Scientist: How does a small helical protein grip a site that mixes charged helices, a glycine-rich loop and strands bearing hydrophobic side chains? That is the problem adenosylcobinamide kinase from Bacillaceae poses for this 64-residue minibinder.

The target is: MHIIIGGAYAGKREHAAGSYPEAEWVKAGSDNLSGSAVTIVDNCEMLLREGRSSEEVLSWLHTLAERTHLVVILEEMGNGIVPAESSDRRLRDENGRLARKLVAAAETVDYAWHGLVDRRKP

The starting binder is: SKEELKRDMEWKKERRELMERRYEVIKERYGGTKKGRELMKILKKEYKPFVKNEKEVKAEAAAQ

Backbone model:
């Protein structure tokens, strides 16, 4: 499993597309795979916004990882201001938990930031 | 609540560590270049909200 983490406009999708030009792109939450060797899942943070826990999202990602080489794109959250709404703080915290779980599970970890890709793992 | 404040502090700590890593990567790969100077300007702007006031933290810890 390869995870790519970064903020909006960090170049995550460009990096994923360049690394895996023949990959199938699948929406977060979909199990509709066409049997491609590599699958890119984008916008996993949307599952958290919909109320799933980081553990539920990871479990679903593991079911996909059994069928394909999985590439996961995850958005970083936060701009230094603590969100006023408690639900937004919980979302930030769940996103951080998901990121840590994915970093622990992935064989390859990239952080994308303004087009700079930092390979943190291996 | 106290738990929420602790989570906010841990989140800020994680963000600071990430920004410090980005500083080192920019220096290593783009040191002395126009792109490196550009990225450093962006990084400093993004890092500003996460800067810990070391003097205030140390003063508070010493008072405890």
């Amino acid at each position: 499993m390869h995870i790519i983490i970064g903020g909006a406009y960090a170049g995550k999708r460009e990096h994923a597309a360049g690394s895996y030009p023949e990959a199938e792109w699948v929406k977060a939450g979909s199990d509709n795979l066409s049997g491609s060797a590599v699958t890119i899942v984008d916008n996993c943070e949307m599952l958290l916004r919909e109320g799933r826990s980081s553990e539920e999202v990871l479990s679903w990602l593991h079911t996909l990882a059994e069928r394909t080489h999985l590439v996961v794109i995850l958005e970083e959250m936060g701009n230094g201001i603590v969100p006023a709404e408690s639900s937004d703080r919980r979302l930030r915290d769940e996103n951080g938990r998901l990121a840590r779980k994915l970093v622990a599970a992935a064989e390859t970890v990239d952080y994308a930031w303004h087009g700079l890709v930092d390979r943190r793992k291996p | 609540s106290k738990e929420e404040l602790k989570r906010d502090m841990e989140w800020k700590k994680e963000r600071r560590e990430l920004m410090e890593r980005r500083y080192e990567v920019i220096k290593e790969r783009y040191g002395g270049t126009k792109k490196g100077r550009e990225l450093m300007k962006i990084l400093k702007k993004e890092y500003k909200p996460f800067v810990k006031n070391e003097k205030e933290v140390k003063a508070e810890a010493a008072a405890q």

Colleague: Every structure and effect on binding here is computed rather than measured. Each step modifies the best design so far, the reference. The target residues we discuss are numbered 76 and above, and lower numbers belong to the binder.

Scientist: Would R7K/W11Y/F50M be expected to raise or lower binding?

Colleague: Raise it greatly, by the prediction, so this becomes the reference. On the binder's first helix, W11 rests against the target's G78, G80 and R92. Y11 keeps the latter two and hydrogen-bonds to the backbone of M77 and G80. Glycine leaves backbone accessible, which plausibly suits a ring tipped with a hydroxyl. K7 stays against D93 while sitting clear of the positive R97, and M50, on the second helix, still touches G80. No substitution can take sole credit.

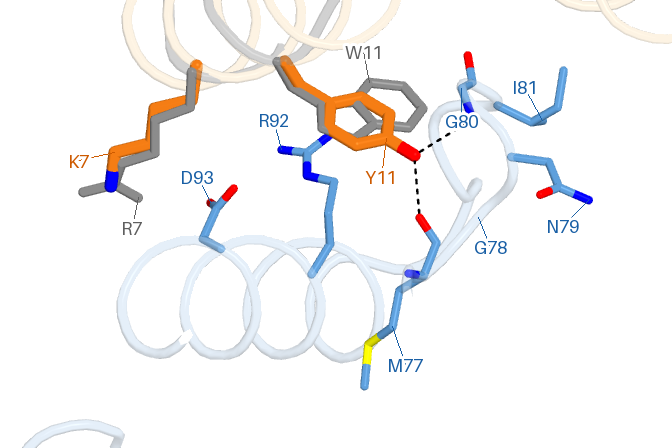
W11Y and R7K near target M77 to I81, R92 and D93, with old side chains gray, new ones orange and target residues blue. The close-ups each come from a single predicted structure, whose polar contacts are dashed; the text counts only contacts that most of the models share.

Scientist: Does D8K/Y11F hurt or help?

Colleague: It hurts predicted binding badly. The binder's D8 lies against V82 and forms salt bridges with R89 and R92, whereas lysine brings a like charge to those arginines. Phenylalanine lacks the hydroxyl that bonds to the loop. Neither new residue keeps a lasting contact.

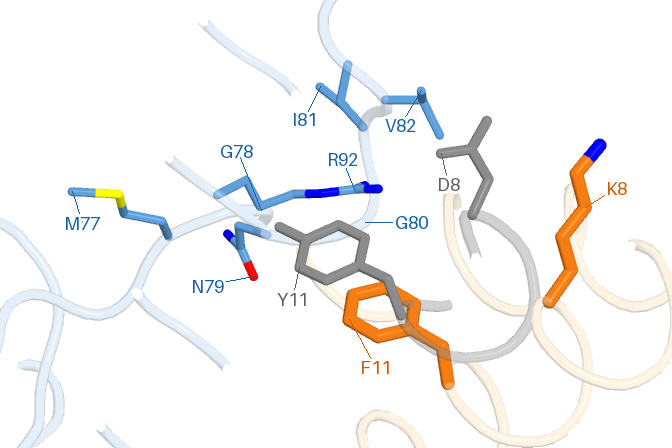
Y11F and D8K near target M77 to V82 and R92.

Scientist: How would K7N/V25A change engagement with the target?

Colleague: It sharply weakens modelled engagement. N7 adds a hydrogen bond to D93, but the small A25 hardly reaches L116, which valine leans on, and Y11 loses its bond to M77. The new bond apparently cannot repay those losses.

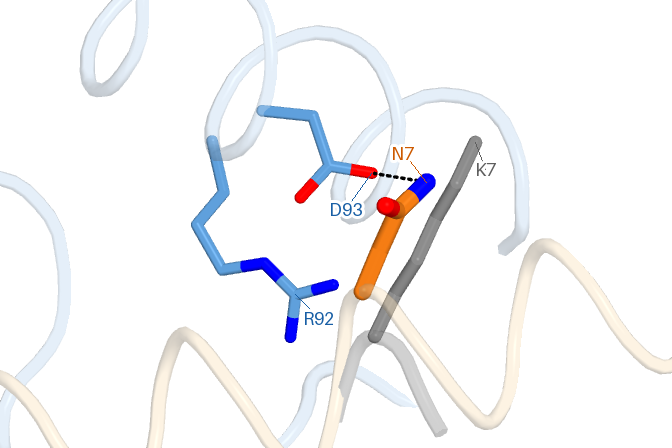
K7N beside target R92 and D93.

Scientist: Would Y11H/I26P be a step backward or forward?

Colleague: A long way backward in predicted binding. The binder has no reliable placement, so new contacts cannot be read. Histidine may not reach the loop as tyrosine does, and proline probably distorts the first helix where I26 meets the target's W113.

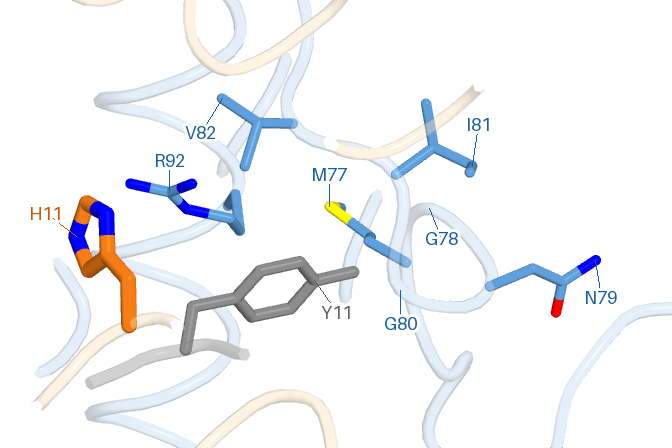
Y11H laid onto the reference pose, near target M77 to V82 and R92.

Scientist: Should Y11D/I42N raise or lower binding?

Colleague: Lower it steeply, the prediction says, with the binding arrangement left uncertain. Aspartate removes the ring lying against G80 and R92, while asparagine puts a polar group where the second helix's I42 covers W113 and H114. Either loss could be responsible.

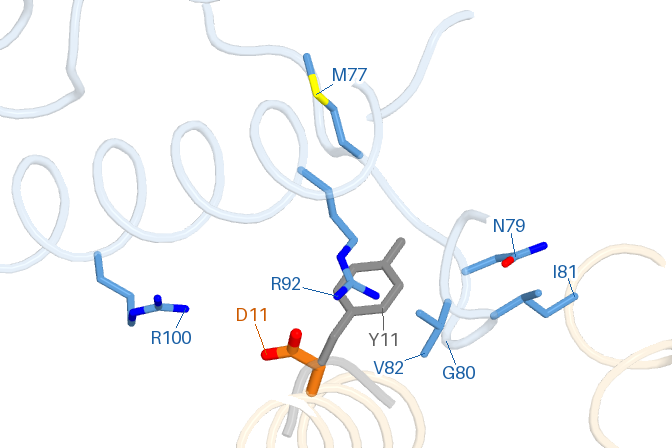
Y11D near target M77, N79 to V82, R92 and R100.

Scientist: Say whether K12L/I26Y hurts or helps.

Colleague: Neither, as modelled, so the reference stays. L12 trades lysine's hydrogen bond to the G80 backbone for packing against G80 and V82. Y26 keeps W113, reaches L116 and bonds to the D118 backbone, but the binder's V25 and R29 lose touch with L116. Gains and losses may cancel.

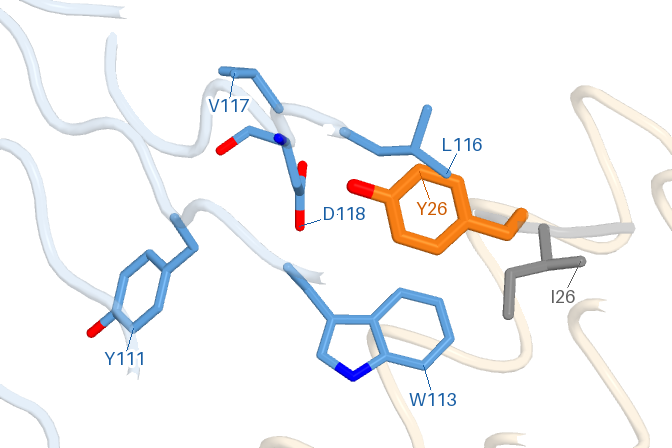
I26Y beside target Y111, W113 and L116 to D118.

Scientist: What would Y11S/R15D do to engagement?

Colleague: Predicted engagement becomes much weaker, with no dependable pose. Serine has a hydroxyl but lacks tyrosine's reach and packing surface. The binder's R15 pairs with E76 and lies along N79 and G80, so aspartate there may turn attraction into repulsion.

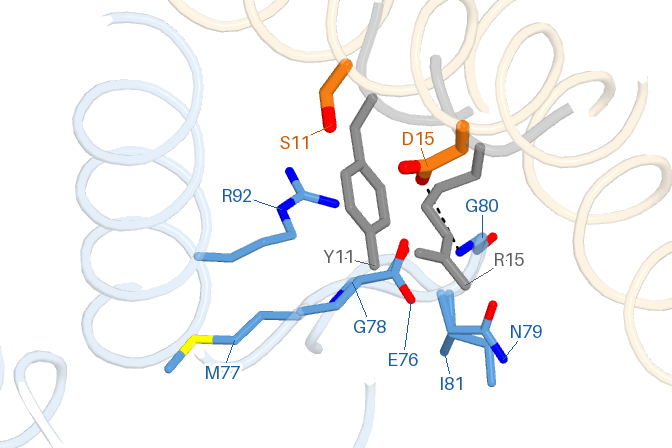
Y11S and R15D near target E76 to I81 and R92.

Scientist: Would E4D/E14K/L18N set the binder back or move it on?

Colleague: Set it far back, in the prediction. Position 4 makes little contact either way. K14 loses glutamate's salt bridge to R100, and N18 exchanges leucine's packing against Y111 for hydrogen bonds to E76 and R120. Y11 also gives up its bonds to M77 and G80, suggesting that the disturbance spreads along the helix.

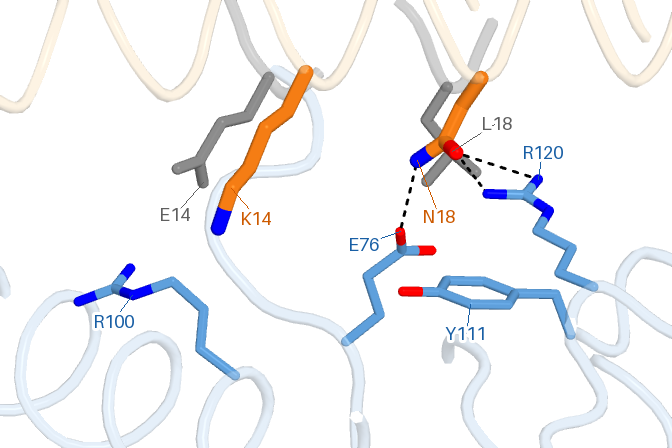
L18N and E14K near target E76, R100, Y111 and R120.

Scientist: Relative to the reference, would Y30F/I42V raise or lower binding?

Colleague: Lower it, and the computed drop is large. In the reference, Y30 touches L116, and I42 touches W113 and H114. The variant sheds only a hydroxyl and a methyl group, yet cannot be placed with confidence. Looser packing at 42 is possible, but the contacts do not explain so large an effect.

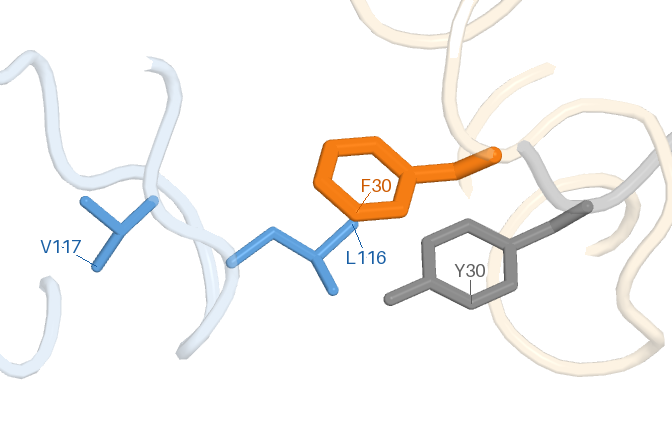
Y30F beside target L116 and V117.

Scientist: Does E14R/P49A help or hurt?

Colleague: It helps predicted binding, and both substitutions enter the reference. R14 gives up the salt bridge to R100 and lies against that arginine despite their like charges. Position 49 only grazes I81, before and after. Arginines can stack their flat ends, and alanine suits a helix better than proline, but either explanation is conjecture.

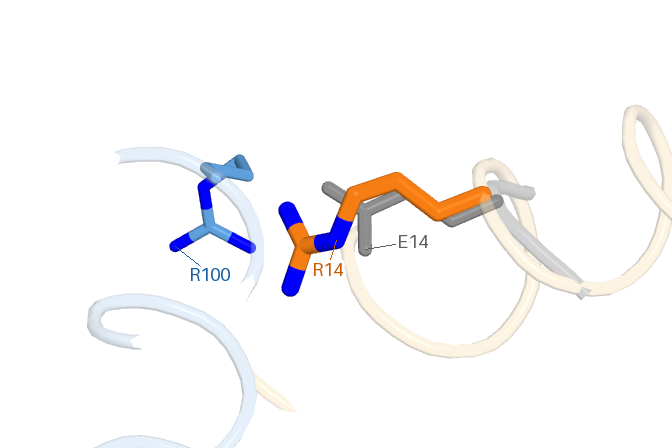
E14R beside target R100.

Scientist: How would R22F/L43F alter engagement?

Colleague: It greatly weakens computed engagement. Both positions still touch W113, and F22 also reaches L116, V117 and D118, but R22's salt bridge to E76 is gone. The binder shifts, taking K7 off D93 and D8 off V82. Accommodating the rings may spoil the fit elsewhere.

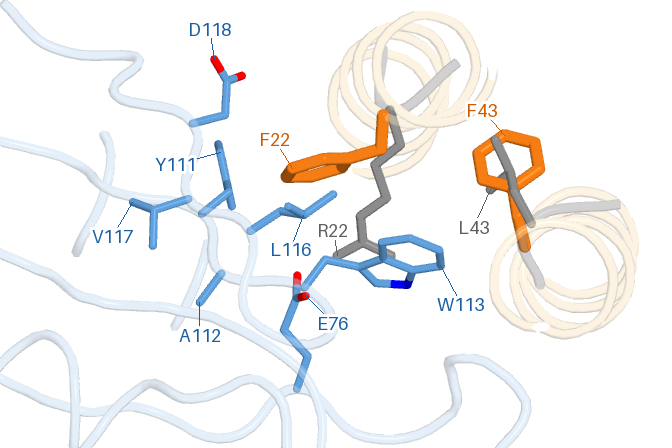
R22F and L43F near target E76, Y111 to W113 and L116 to D118.

Scientist: Would E4Q/L18V be a step backward or forward?

Colleague: More like standing still in predicted binding, so neither is kept. Q4 swaps a hydrogen bond to S86 for contact with R89. The shorter V18 leaves Y111 and just brushes E76, suggesting that leucine's contact there is dispensable.

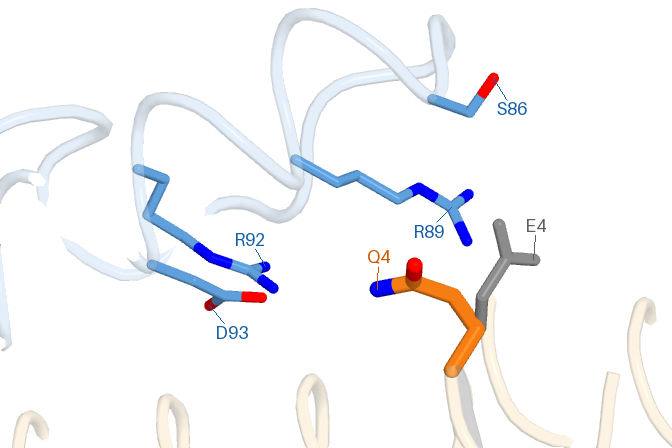
E4Q near target S86, R89, R92 and D93.

Scientist: Is D8N/Y30R/E46L expected to raise or lower binding?

Colleague: It is expected to lower it greatly, and no trustworthy pose emerges. N8 lacks the charge that pairs with R89 and R92, and R30 introduces a charge where tyrosine meets L116. L46 cannot make glutamate's hydrogen bonds to W113 and H114. Their separate costs are unknown.

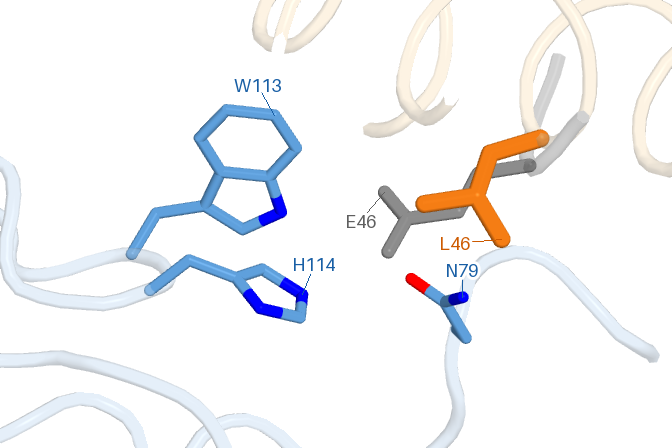
E46L laid onto the reference pose, near target N79, W113 and H114.

Scientist: Say whether Y11F/R15E hurts or helps.

Colleague: It hurts modelled binding severely and leaves the binder's position in doubt. F11 again lacks the loop-binding hydroxyl. E15 replaces an arginine that pairs with E76 and hydrogen-bonds to N79, so it probably sets one acid against another.

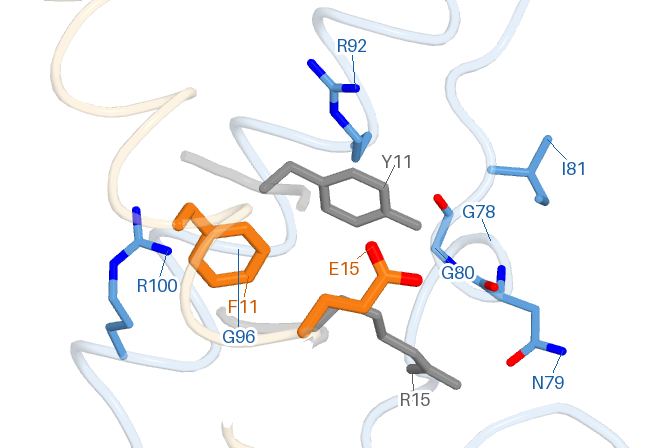
Y11F and R15E laid onto the reference pose, near target G78 to I81, R92, G96 and R100.

Scientist: How would K12F/R15Q change engagement?

Colleague: It strengthens predicted engagement, giving a new reference. F12 drops lysine's bond to the G80 backbone and settles against the hydrophobic V82. Q15 loses the E76 salt bridge but bonds to the G80 backbone itself, and Y11 gains a bond to the N79 backbone. The pair may work by dividing the labor between packing and hydrogen bonding.

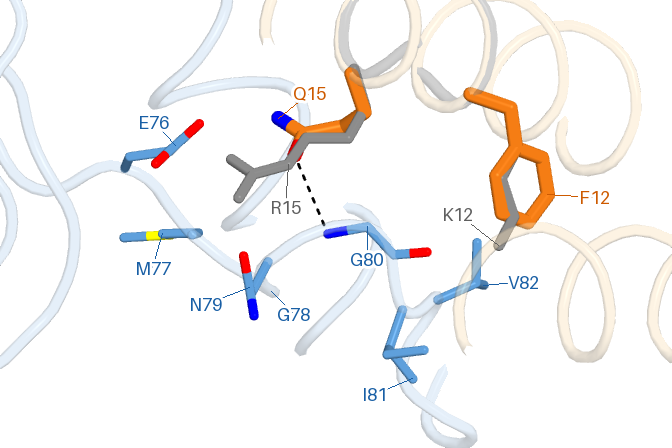
R15Q and K12F along target E76 to V82.

Scientist: Would Y30L/E46D take the binder backward or forward?

Colleague: Forward, by the prediction, and both join the reference. L30 only skims L116, where tyrosine makes fuller contact. D46 keeps glutamate's hydrogen bond to N79 but loses those to W113 and H114. Elsewhere, L18 gains contact with E76, and L39 with H114. Shorter side chains may let the helices settle better, though the local contacts do not explain the gain.

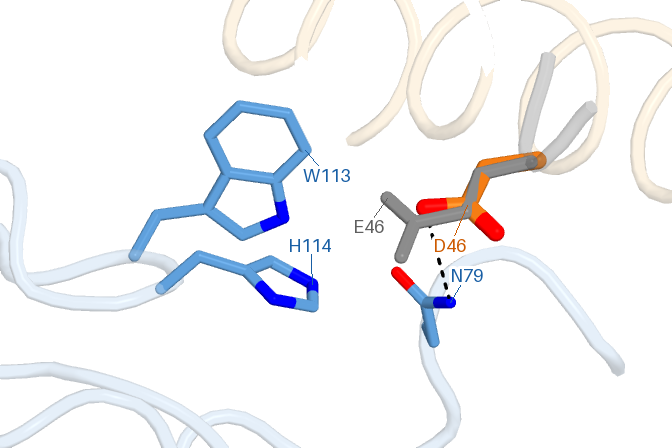
E46D near target N79, W113 and H114.

Scientist: Would Y11W/M50F raise or lower binding?

Colleague: Lower it, as computed, so the reference stands. W11 spreads over G78, G80, I81, V82 and R92 but lacks tyrosine's bonds to the backbone. F50 touches G80 as methionine does, while D46 loses its bond to N79. Broader packing seems a poor exchange for those hydrogen bonds.

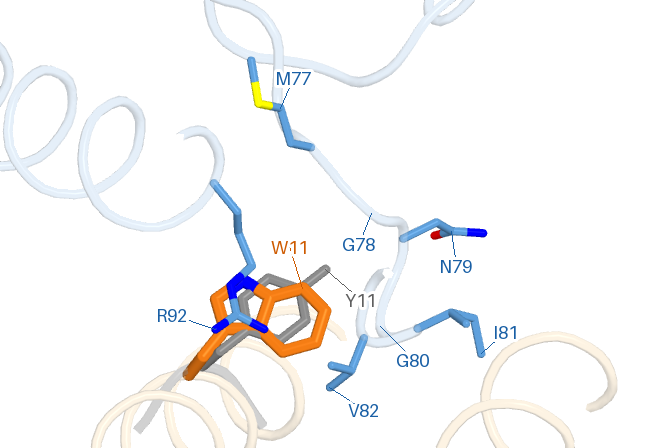
Y11W near target M77 to V82 and R92.

Scientist: Which design is best overall?

Colleague: The one carrying R7K/W11Y/K12F/E14R/R15Q/Y30L/E46D/P49A/F50M. It is predicted to bind far better than the start, with a confidently modelled interface.

Its sequence is: SKEELKKDMEYFKRQRELMERRYEVIKERLGGTKKGRELMKILKKDYKAMVKNEKEVKAEAAAQ

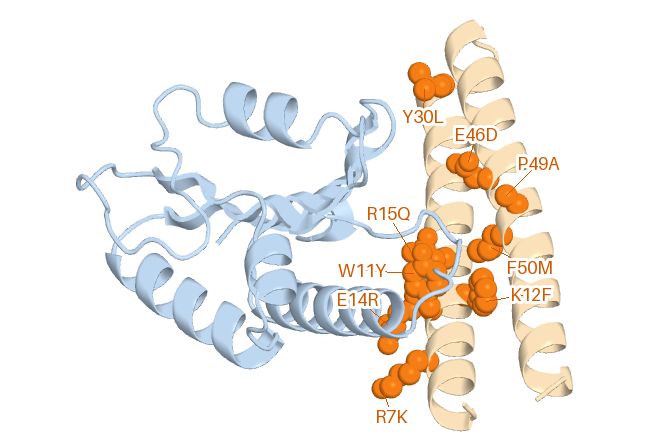
The whole final complex, with the target pale blue, the binder pale orange and side chains that differ from the start as orange spheres.

Scientist: What does this target want from a binder?

Colleague: The predictions favor hydrogen bonds to its glycine-rich loop with packing around them. On the binder, that means tyrosine at 11 for the M77 and G80 backbone, glutamine at 15 for G80 and E76, phenylalanine at 12 against V82, and aspartate at 46 for N79. They also favor an acid at 8 facing R89 and R92, valine at 25 against L116, and aliphatic side chains at 26, 39, 42 and 43 around W113. Some salt bridges appear expendable, since better designs give up those at 14 and 15.

The designs that fare worse replace Y11, remove the charge or reverse it at 8, put an acid at 15, shrink 25 or 42, put proline at 26, or add rings at both 22 and 43. Those substitutions all come with others, so each warning is an inference. Together, the predictions favor keeping the loop bonded and the strands snugly covered.